A binder for the putative ankyrin repeat protein RBE_0150 of Rickettsia bellii faces a problem of mixed chemistry. The site is largely helical, and its leucines, isoleucines and aromatic rings lie among lysines and small polar groups. A partner must cover the hydrocarbon while leaving the charges paired or in water.

The target sequence is: MIEYLTNKFLNSKQTLLEKIVQIHDKKINITKLAKTLIEKSDCTKIDNTIGQKLLIKATYANDLDLVKALHDKGVKLGTKDLLGRTSLHHAIKAGAGKDLIEFLIDNAGIDINACDKSGSTLMHWAVNSHHIPAIKLLQTKKADYFTPDYLGQTPLKLAEYYGHDDVIELLAENSSAGYYV

The starting binder, 81 residues long, meets it with two helices: SKAEKLEAILDDYEAEFEDFVDDFFDLVNAADDPDYERPPDRRGRPIKNGLTDDENDEELEIIVEELNRSERRLMRRAERQ

Predicted starting complex, target first:
């Protein structure tokens, strides 16, 4: 009886989280409502399907507190979509802050050198987004930025193509010793 | 009769949960649209239209605390022999 009721109460909270995620009105702060529900309802875990939807919204909102709450409640942070993309790709594309990106690098179990279905690495995505804090963080974490994507473009070639002199200088600095071609 | 007791507890919970869902979405609708005419709160609580984000958090916390109290009450009822 007790275990059955505990599971029923947990499932009801998953239902409410799902309803929050499906709110269509853009004026509603979905991530704030979800955080309040998660923190105040004694929710012990979050269904991974609902959790993945909330995780994407949290990355676009740059809401590190919600990302941490989802992780603490058993939501996988490193799940790949059909295009081989993870929450970290979404966070970089959204222009998320350094702290959120670093948390994902450190806690999601993502191979920092993995590529998506286009052969694009995290550094390719950071260059494409002109995300200077992410580029610096990936360099600090020793990420590969020399492997070309499936179109033969390295991150440096992309920066040169876009004419982003600040990115070109940043990537070239680490190749000044001839170690990185 | 344990199955009958469990069914009665589940029926009470489902009715109470439906009420919490209704209160929650009345709050969301009131905050978003000041012209929204919300139905009377089944608990008689005033729910204001056009609330700030902080006021919305306070009202949501009240609704969630009521849900928590309902769950604890029903759990204690289930634990009694």
């Amino acid at each position: 009886m007790i275990e059955y009721l505990t599971n029923k109460f947990l499932n009801s909270k998953q239902t409410l989280l799902e309803k929050i995620v499906q709110i269509h009105d853009k004026k509603i702060n979905i991530t704030k409502l979800a955080k309040t529900l998660i923190e105040k309802s004694d929710c012990t875990k979050i269904d991974n399907t609902i959790g993945q939807k909330l995780l994407i919204k949290a990355t676009y909102a740059n809401d590190l507190d919600l990302v941490k709450a989802l992780h603490d409640k058993g939501v996988k942070l490193g799940t790949k979509d059909l295009l081989g993309r993870t929450s970290l790709h979404h966070a970089i594309k959204a222009g998320a802050g350094k702290d959120l990106i670093e948390f994902l690098i450190d806690n999601a179990g993502i191979d920092i050198n993995a590529c998506d279905k286009s052969g694009s690495t995290l550094m390719h995505w950071a260059v494409n987004s002109h995300h200077i804090p992410a580029i610096k963080l990936l360099q600090t974490k020793k990420a590969d930025y020399f492997t070309p994507d499936y179109l033969g473009q390295t991150p440096l070639k992309l920066a040169e193509y876009y004419g982003h002199d600040d990115v070109i200088e940043l990537l070239a600095e680490n190749s000044s010793a001839g170690y990185y071609v | 009769s344990k199955a009958e007791k469990l069914e009665a507890i589940l029926d009470d919970y489902e009715a109470e949960f439906e009420d919490f869902v209704d209160d929650f979405f009345d709050l969301v609708n009131a905050a978003d649209d000041p012209d929204y005419e919300r139905p009377p709160d089944r608990r008689g609580r005033p729910i204001k239209n056009g609330l700030t984000d902080d006021e919305n958090d306070e009202e949501l916390e009240i609704i969630v605390e009521e849900l928590n109290r309902s769950e604890r009450r029903l759990m204690r009822r289930a634990e009694r022999q």

All structures and effects described here are predictions from a structural model, plausible but untested by experiment. Each step is compared with the parent sequence, the best binder up to that point, and its substitutions are carried forward only if it improves on that parent.

Scoring asparagine in place of Asp32 together with valine in place of Asp57 suggests better binding, and both are kept. On the first helix, Asp32 lies near the like charge of target Asp25, whereas the neutral amide rests against Asp25 and Ile28. On the second, valine trades a hydrogen bond to target Thr36 for packing against it, while still touching Lys32. Relief of repulsion is a plausible cause, though the two contributions cannot be separated.

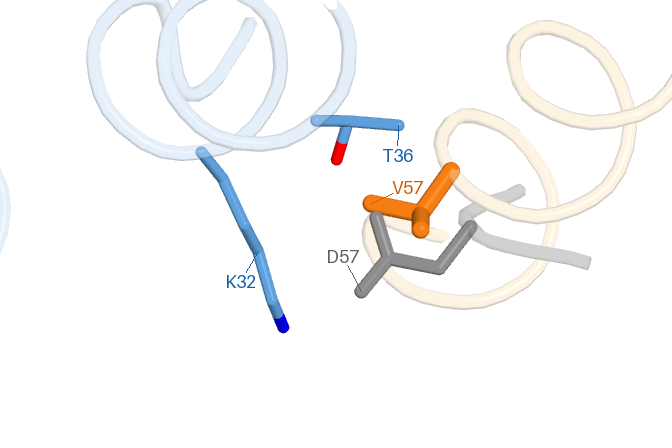
Valine (orange) in place of Asp57 (gray), with target Lys32 and Thr36 (blue). Throughout, dashed lines are the polar contacts of just the one model drawn; a bond that most other predictions lack is treated as absent in the text.

Phenylalanine in place of Leu67 appears severely detrimental to predicted binding. The leucine, on the second helix, lies against target Lys13. With the larger ring the binder cannot be placed reliably, so no contact explains the loss.

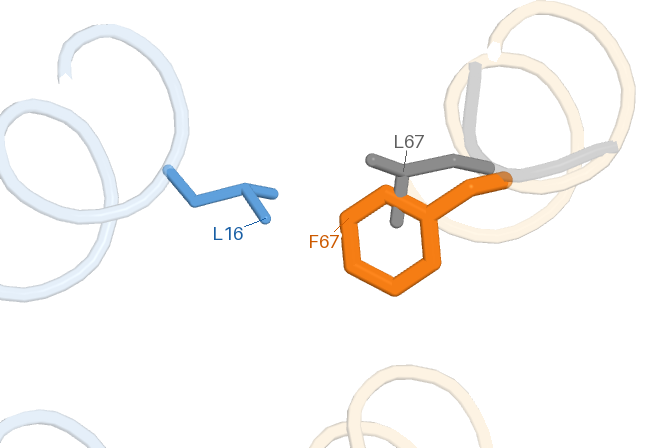
Phenylalanine in place of Leu67, with target Leu16 and the old binder laid onto the new pose.

The binder bearing isoleucine in place of Glu71 is predicted to hold the target far worse than the parent sequence. This second-helix glutamate lies against target Phe9 and forms a salt bridge with Lys13. Isoleucine cannot pair with a charge, which may matter in this parent, but the variant's binding geometry is uncertain.

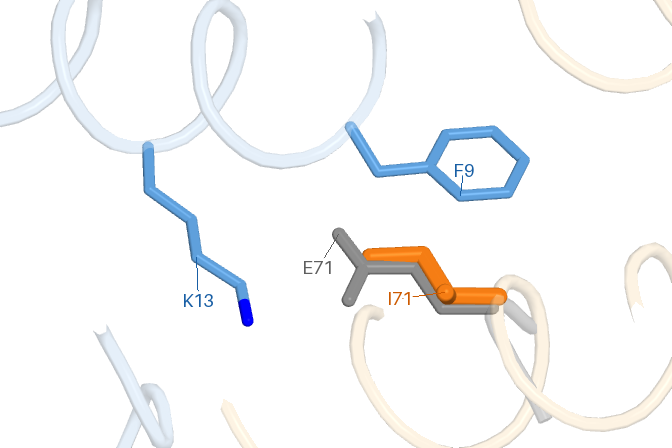
Isoleucine in place of Glu71, with target Phe9 and Lys13.

Arginine in place of Glu61 and tryptophan in place of Leu74, applied together, yield a much looser binder in the model. Glu61 leans on target Lys40, and Leu74 grazes target Leu5 and Phe9. Charge repulsion or excess bulk could be responsible, but no dependable complex emerges to distinguish them.

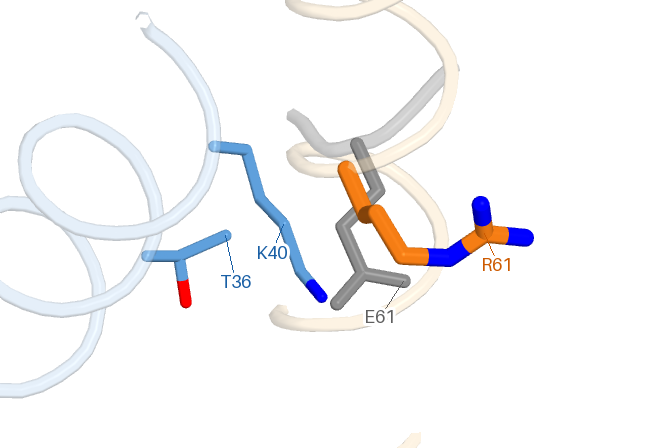
Arginine in place of Glu61, with target Thr36 and Lys40.

The variant with aspartate in place of Glu14, valine in place of Phe24 and phenylalanine in place of Leu67 is expected to bind less avidly than its parent. Aspartate preserves the salt bridge to target Lys8. Valine retains target Leu16 but gives up Lys19 and Ile20, and the ring at 67 finds no lasting partner. Having done harm alone, that ring is the leading suspect.

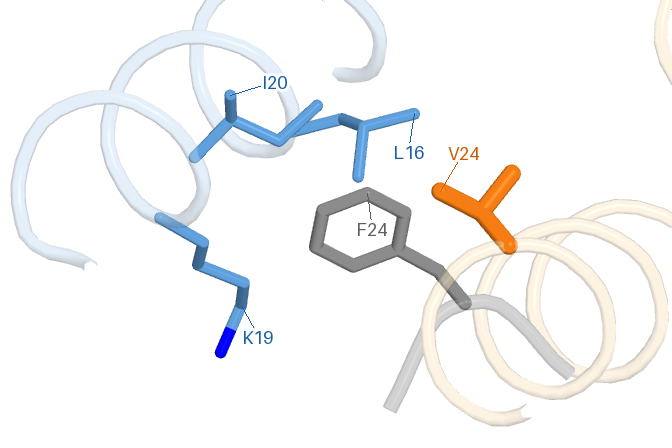
Valine in place of Phe24, with target Leu16, Lys19 and Ile20.

Scoring alanine in place of Leu10 with proline in place of Asp53 suggests poorer binding. Position 10, on the first helix, shifts its contact from target Tyr4 to Lys8. On the second helix, Asp53 sits against target Asn29, whereas proline only skims it and Lys27. Proline also constrains the backbone, which might disturb the local fit.

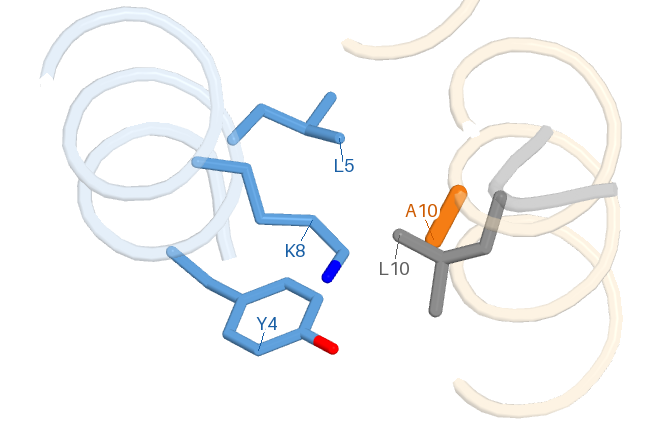
Alanine in place of Leu10, with target Tyr4, Leu5 and Lys8.

Leucine in place of Met75, combined with valine in place of Glu79, appears detrimental to modelled binding. Near the end of the second helix, leucine meets target Ile2, Leu5 and Phe9 just as methionine does, and valine firms up a marginal contact with Ile2. These local contacts do not explain the decline, although packing also shifts along the first helix.

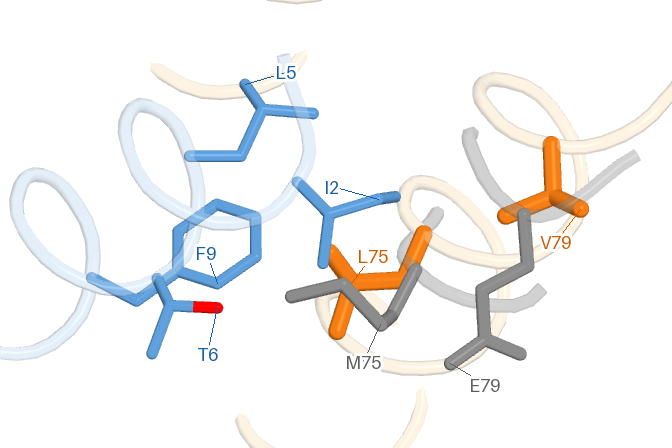
Leucine in place of Met75 and valine in place of Glu79, with target Ile2, Leu5 and Phe9.

The binder bearing alanine in place of Leu10, threonine in place of Leu74 and leucine in place of Gln81 is predicted to stick better than the parent sequence, and replaces it. Threonine settles against target Leu5 and Phe9, which Leu74 only brushes. Alanine again moves from target Tyr4 to Lys8, and the binder's terminal residue lets go of target Met1. The compact threonine may fit this patch better, but the step does not isolate it.

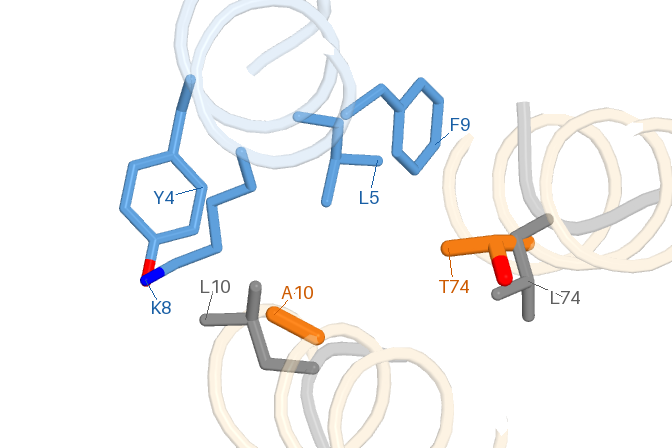
Alanine in place of Leu10 and threonine in place of Leu74, with target Tyr4, Leu5, Lys8 and Phe9.

Arginine in place of Phe25, tryptophan in place of Asn56 and asparagine in place of Leu60 yield a looser predicted binder. Phe25 covers target Leu16, Lys19, Ile20 and Ile23; arginine abandons these contacts and brings a positive charge near that lysine. Tryptophan gains packing on target Ile28 and Leu33, and the new asparagine hydrogen-bonds to the Leu33 backbone. Repulsion, or the cost of burying an amide, may outweigh these gains. The salt bridge from binder Asp54 to target Lys32 is also lost.

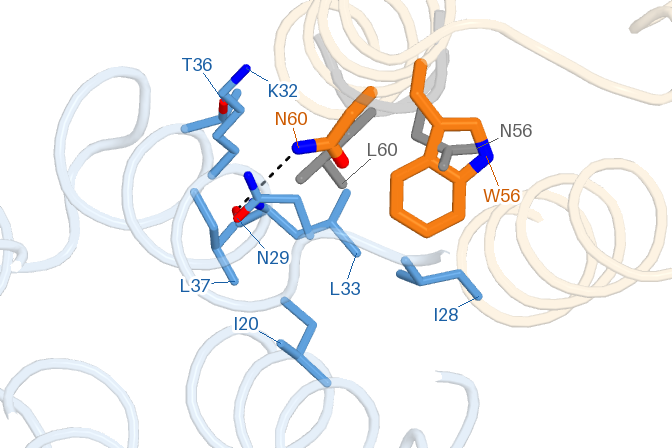
Asparagine in place of Leu60 and tryptophan in place of Asn56, with target Ile28, Leu33 and Thr36.

The variant with glutamine in place of Glu7 and alanine in place of Val21 is expected to bind about as well as its parent, which is retained. Glutamine gains a hydrogen bond to target Tyr4, while alanine surrenders most of valine's contact with target Leu16 and Lys19. These first-helix effects may cancel, or both may be small.

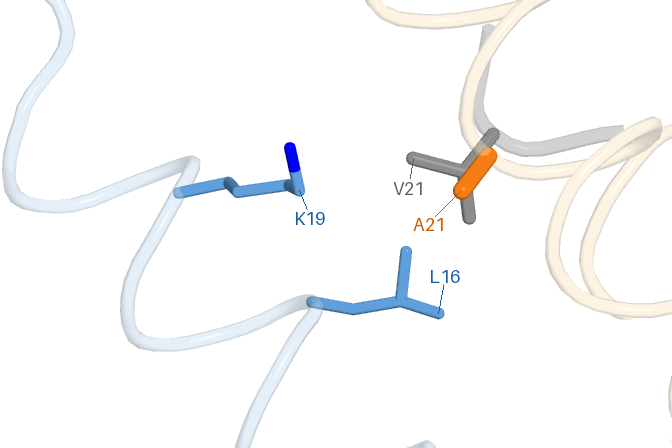
Alanine in place of Val21, with target Leu16 and Lys19.

Scoring alanine in place of Val21 with threonine in place of Phe25 suggests better binding, and both enter the parent sequence. Alanine withdraws from target Leu16 and Lys19, and threonine exchanges the ring's broad packing for a hydrogen bond to Lys19. Further along, binder Val28 reaches that lysine, while binder Asn32 gains target Ile23 and a hydrogen bond to the Asp25 backbone. Smaller side chains may let this end of the helix seat more closely.

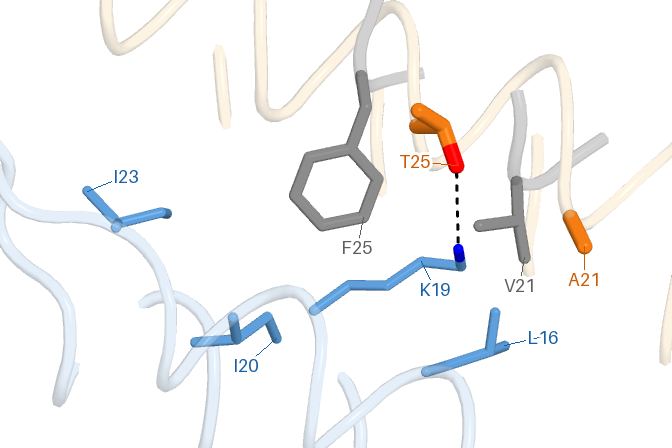
Threonine in place of Phe25 and alanine in place of Val21, with target Leu16, Lys19, Ile20 and Ile23.

Valine in place of Phe24 appears slightly beneficial to predicted binding and is carried forward. It keeps target Leu16 and Lys19 but loses Ile20. Binder Ala31 now meets target Ile23, and Asn32 moves a hydrogen bond from the target backbone at Asp25 to Gln22. The ring seems dispensable here, although the same substitution belonged to a poorer combination in an earlier parent.

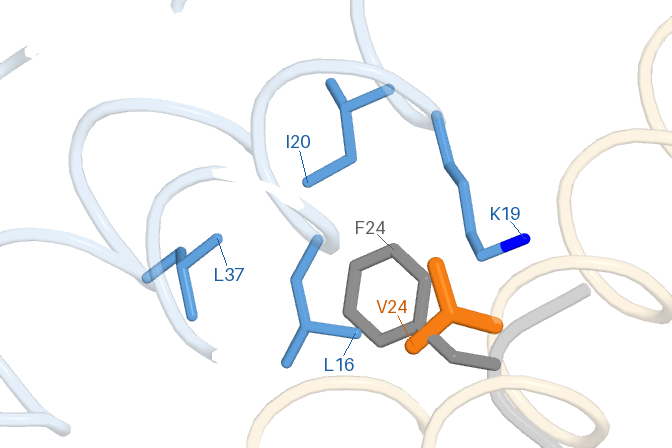
Valine in place of Phe24, with target Leu16, Lys19, Ile20 and Leu37.

The binder bearing tyrosine in place of Asn32 and leucine in place of Thr74 is computed to hold slightly less well than its parent. Tyrosine lies against target Asp25 and Ile28 but forfeits the amide's hydrogen bonds to the backbone of Gln22 and His24. Leucine once more scarcely reaches target Leu5 and Phe9. Either loss could account for the small decline.

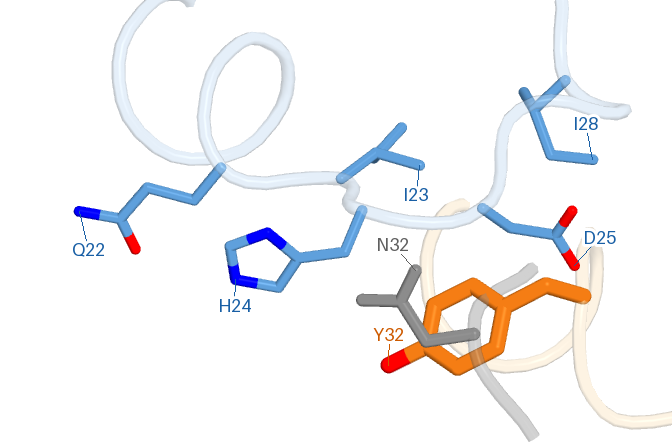
Tyrosine in place of Asn32, with target Gln22, His24, Asp25 and Ile28.

Glutamine in place of Glu7 and glycine in place of Asp19 yield a binder modelled as equivalent to the parent sequence, so neither is kept. Glutamine again hydrogen-bonds to target Tyr4 without net benefit, perhaps because it merely displaces water. Position 19 has no persistent contact in either form.

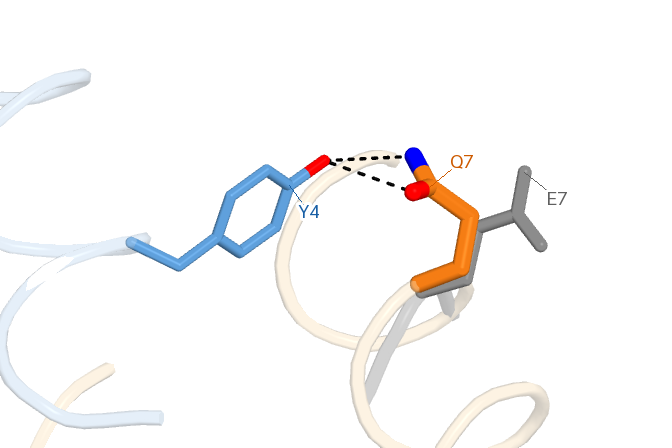
Glutamine in place of Glu7, with target Tyr4.

The variant with tryptophan in place of Leu6 is expected to bind about as avidly as its parent. Early in the first helix, both side chains touch target Met1 and Leu5, and the indole exchanges Tyr4 for Ile2. Binder Ala10 meanwhile loses target Tyr4 and Lys8, so the extra bulk seems only to redistribute packing.

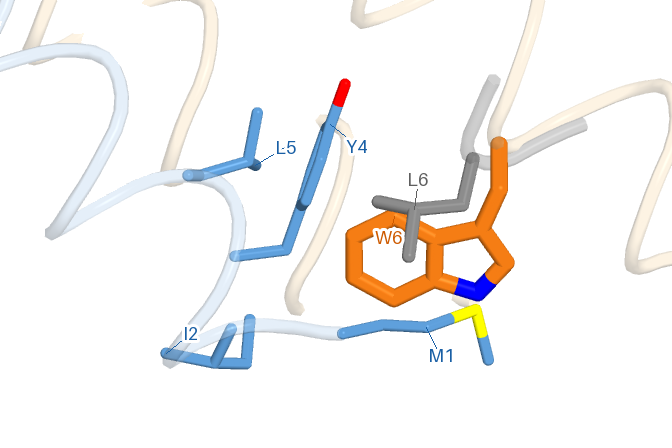
Tryptophan in place of Leu6, with target Met1, Ile2, Tyr4 and Leu5.

Scoring phenylalanine in place of Leu60 with arginine in place of Glu79 suggests unchanged binding. The ring keeps target Leu33 and Thr36 and extends to Ile20 and Leu37, while arginine brings a disengaged position to the edge of target Ile2. There seems to be room for an aromatic group at 60, though the pair brings no advantage.

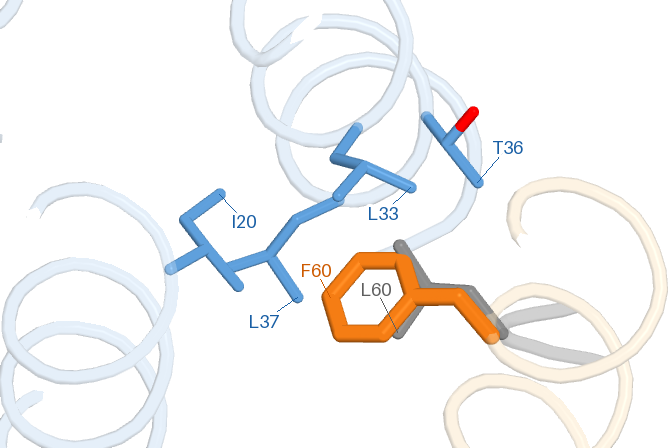
Phenylalanine in place of Leu60, with target Ile20, Leu33, Thr36 and Leu37.

Glutamine in place of Phe17, together with leucine in place of Glu71, appears strongly detrimental to predicted binding. In the parent, Phe17 spans target Ser12, Thr15 and Leu16, and Glu71 pairs with target Lys13. The variant has no trustworthy placement, possibly because each helix loses a support at once.

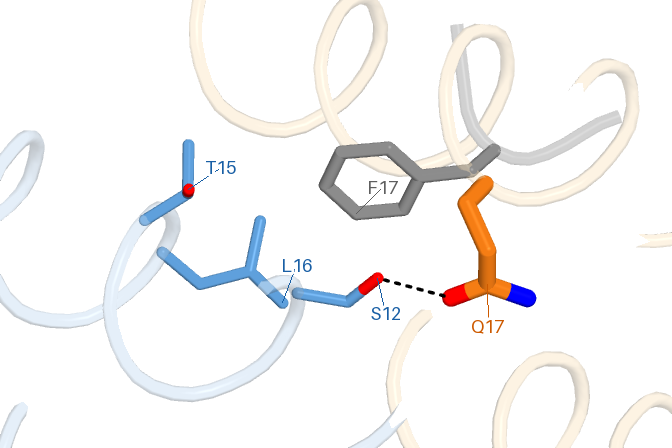
Glutamine in place of Phe17, with target Ser12, Thr15 and Leu16.

The binder bearing phenylalanine in place of Asn56 and isoleucine in place of Glu71 is predicted to stick about as well as the parent sequence. Isoleucine keeps target Phe9 without the salt bridge, and the ring covers target Ile23, Ile28 and Leu33, where asparagine makes only glancing contact. Isoleucine alone was very costly earlier, so the new packing or the intervening substitutions may compensate.

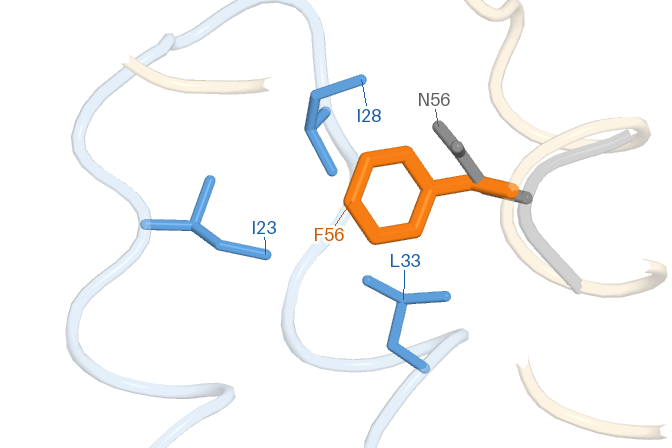
Phenylalanine in place of Asn56, with target Ile23, Ile28 and Leu33.

Leucine in place of Val28 and alanine in place of Asn56 yield a binder computed to be equivalent to its parent, which stands. Leucine adds target Ile20 to valine's contacts with Lys19 and Ile23, and alanine remains peripheral, near target Leu33. Binder Asn32 loses its hydrogen bond to the backbone of target Gln22, perhaps offsetting the added packing.

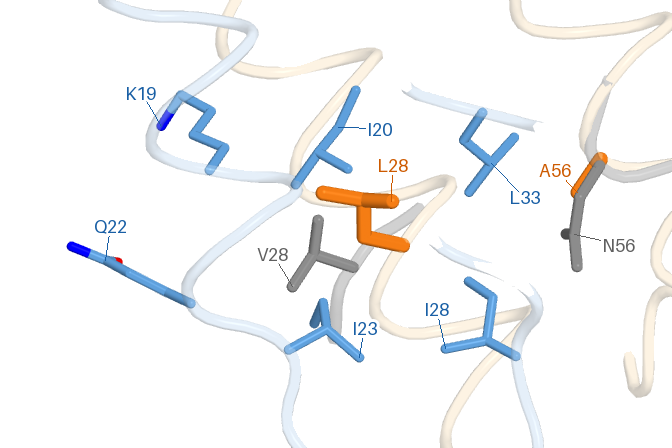
Leucine in place of Val28 and alanine in place of Asn56, with target Lys19, Ile20, Ile23 and Leu33.

The best design overall carries Ala10, Ala21, Val24, Thr25, Asn32, Val57, Thr74 and Leu81. It is predicted to bind far better than the starting binder, through a confidently modelled interface.

Its sequence is: SKAEKLEAIADDYEAEFEDFADDVTDLVNAANDPDYERPPDRRGRPIKNGLTDDENVEELEIIVEELNRSERRTMRRAERL

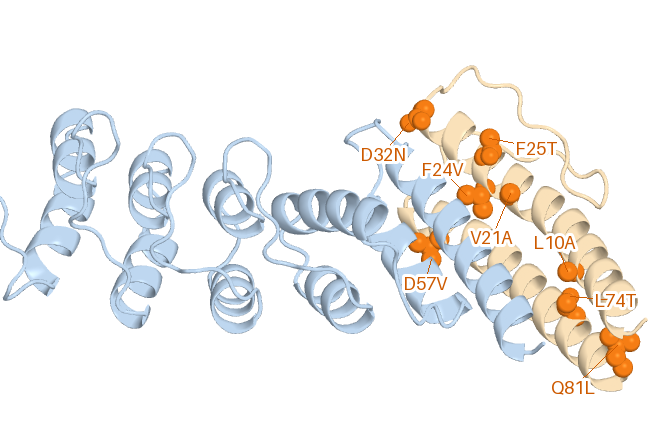
The final complex, with the target pale blue, the binder pale orange and side chains that differ from the start as orange spheres.

For this target, the predictions favor nonpolar packing bordered by acidic partners for its lysines. Binder Leu6, Tyr13, Thr74 and Met75 cover the patch around target Leu5 and Phe9. The binder's Phe17 ring lies over target Leu16, and its Val57 and Leu60 meet target Thr36. Binder Glu14, Asp54 and Glu71 pair with target Lys8, Lys32 and Lys13, respectively. Opposite target Leu16 and Lys19, small side chains are preferred at binder positions 21, 24 and 25, the last with a hydrogen-bonding group, while a neutral amide at 32 suits the backbone of the target's loop.

The predictions disfavor phenylalanine at binder position 67, uncompensated loss of Glu71, and combinations that set like charges beside target Lys19, Asp25 or Lys40. Larger hydrophobic groups at binder positions 6, 28, 56 and 60 can be accommodated, but no variant carrying them improves predicted binding.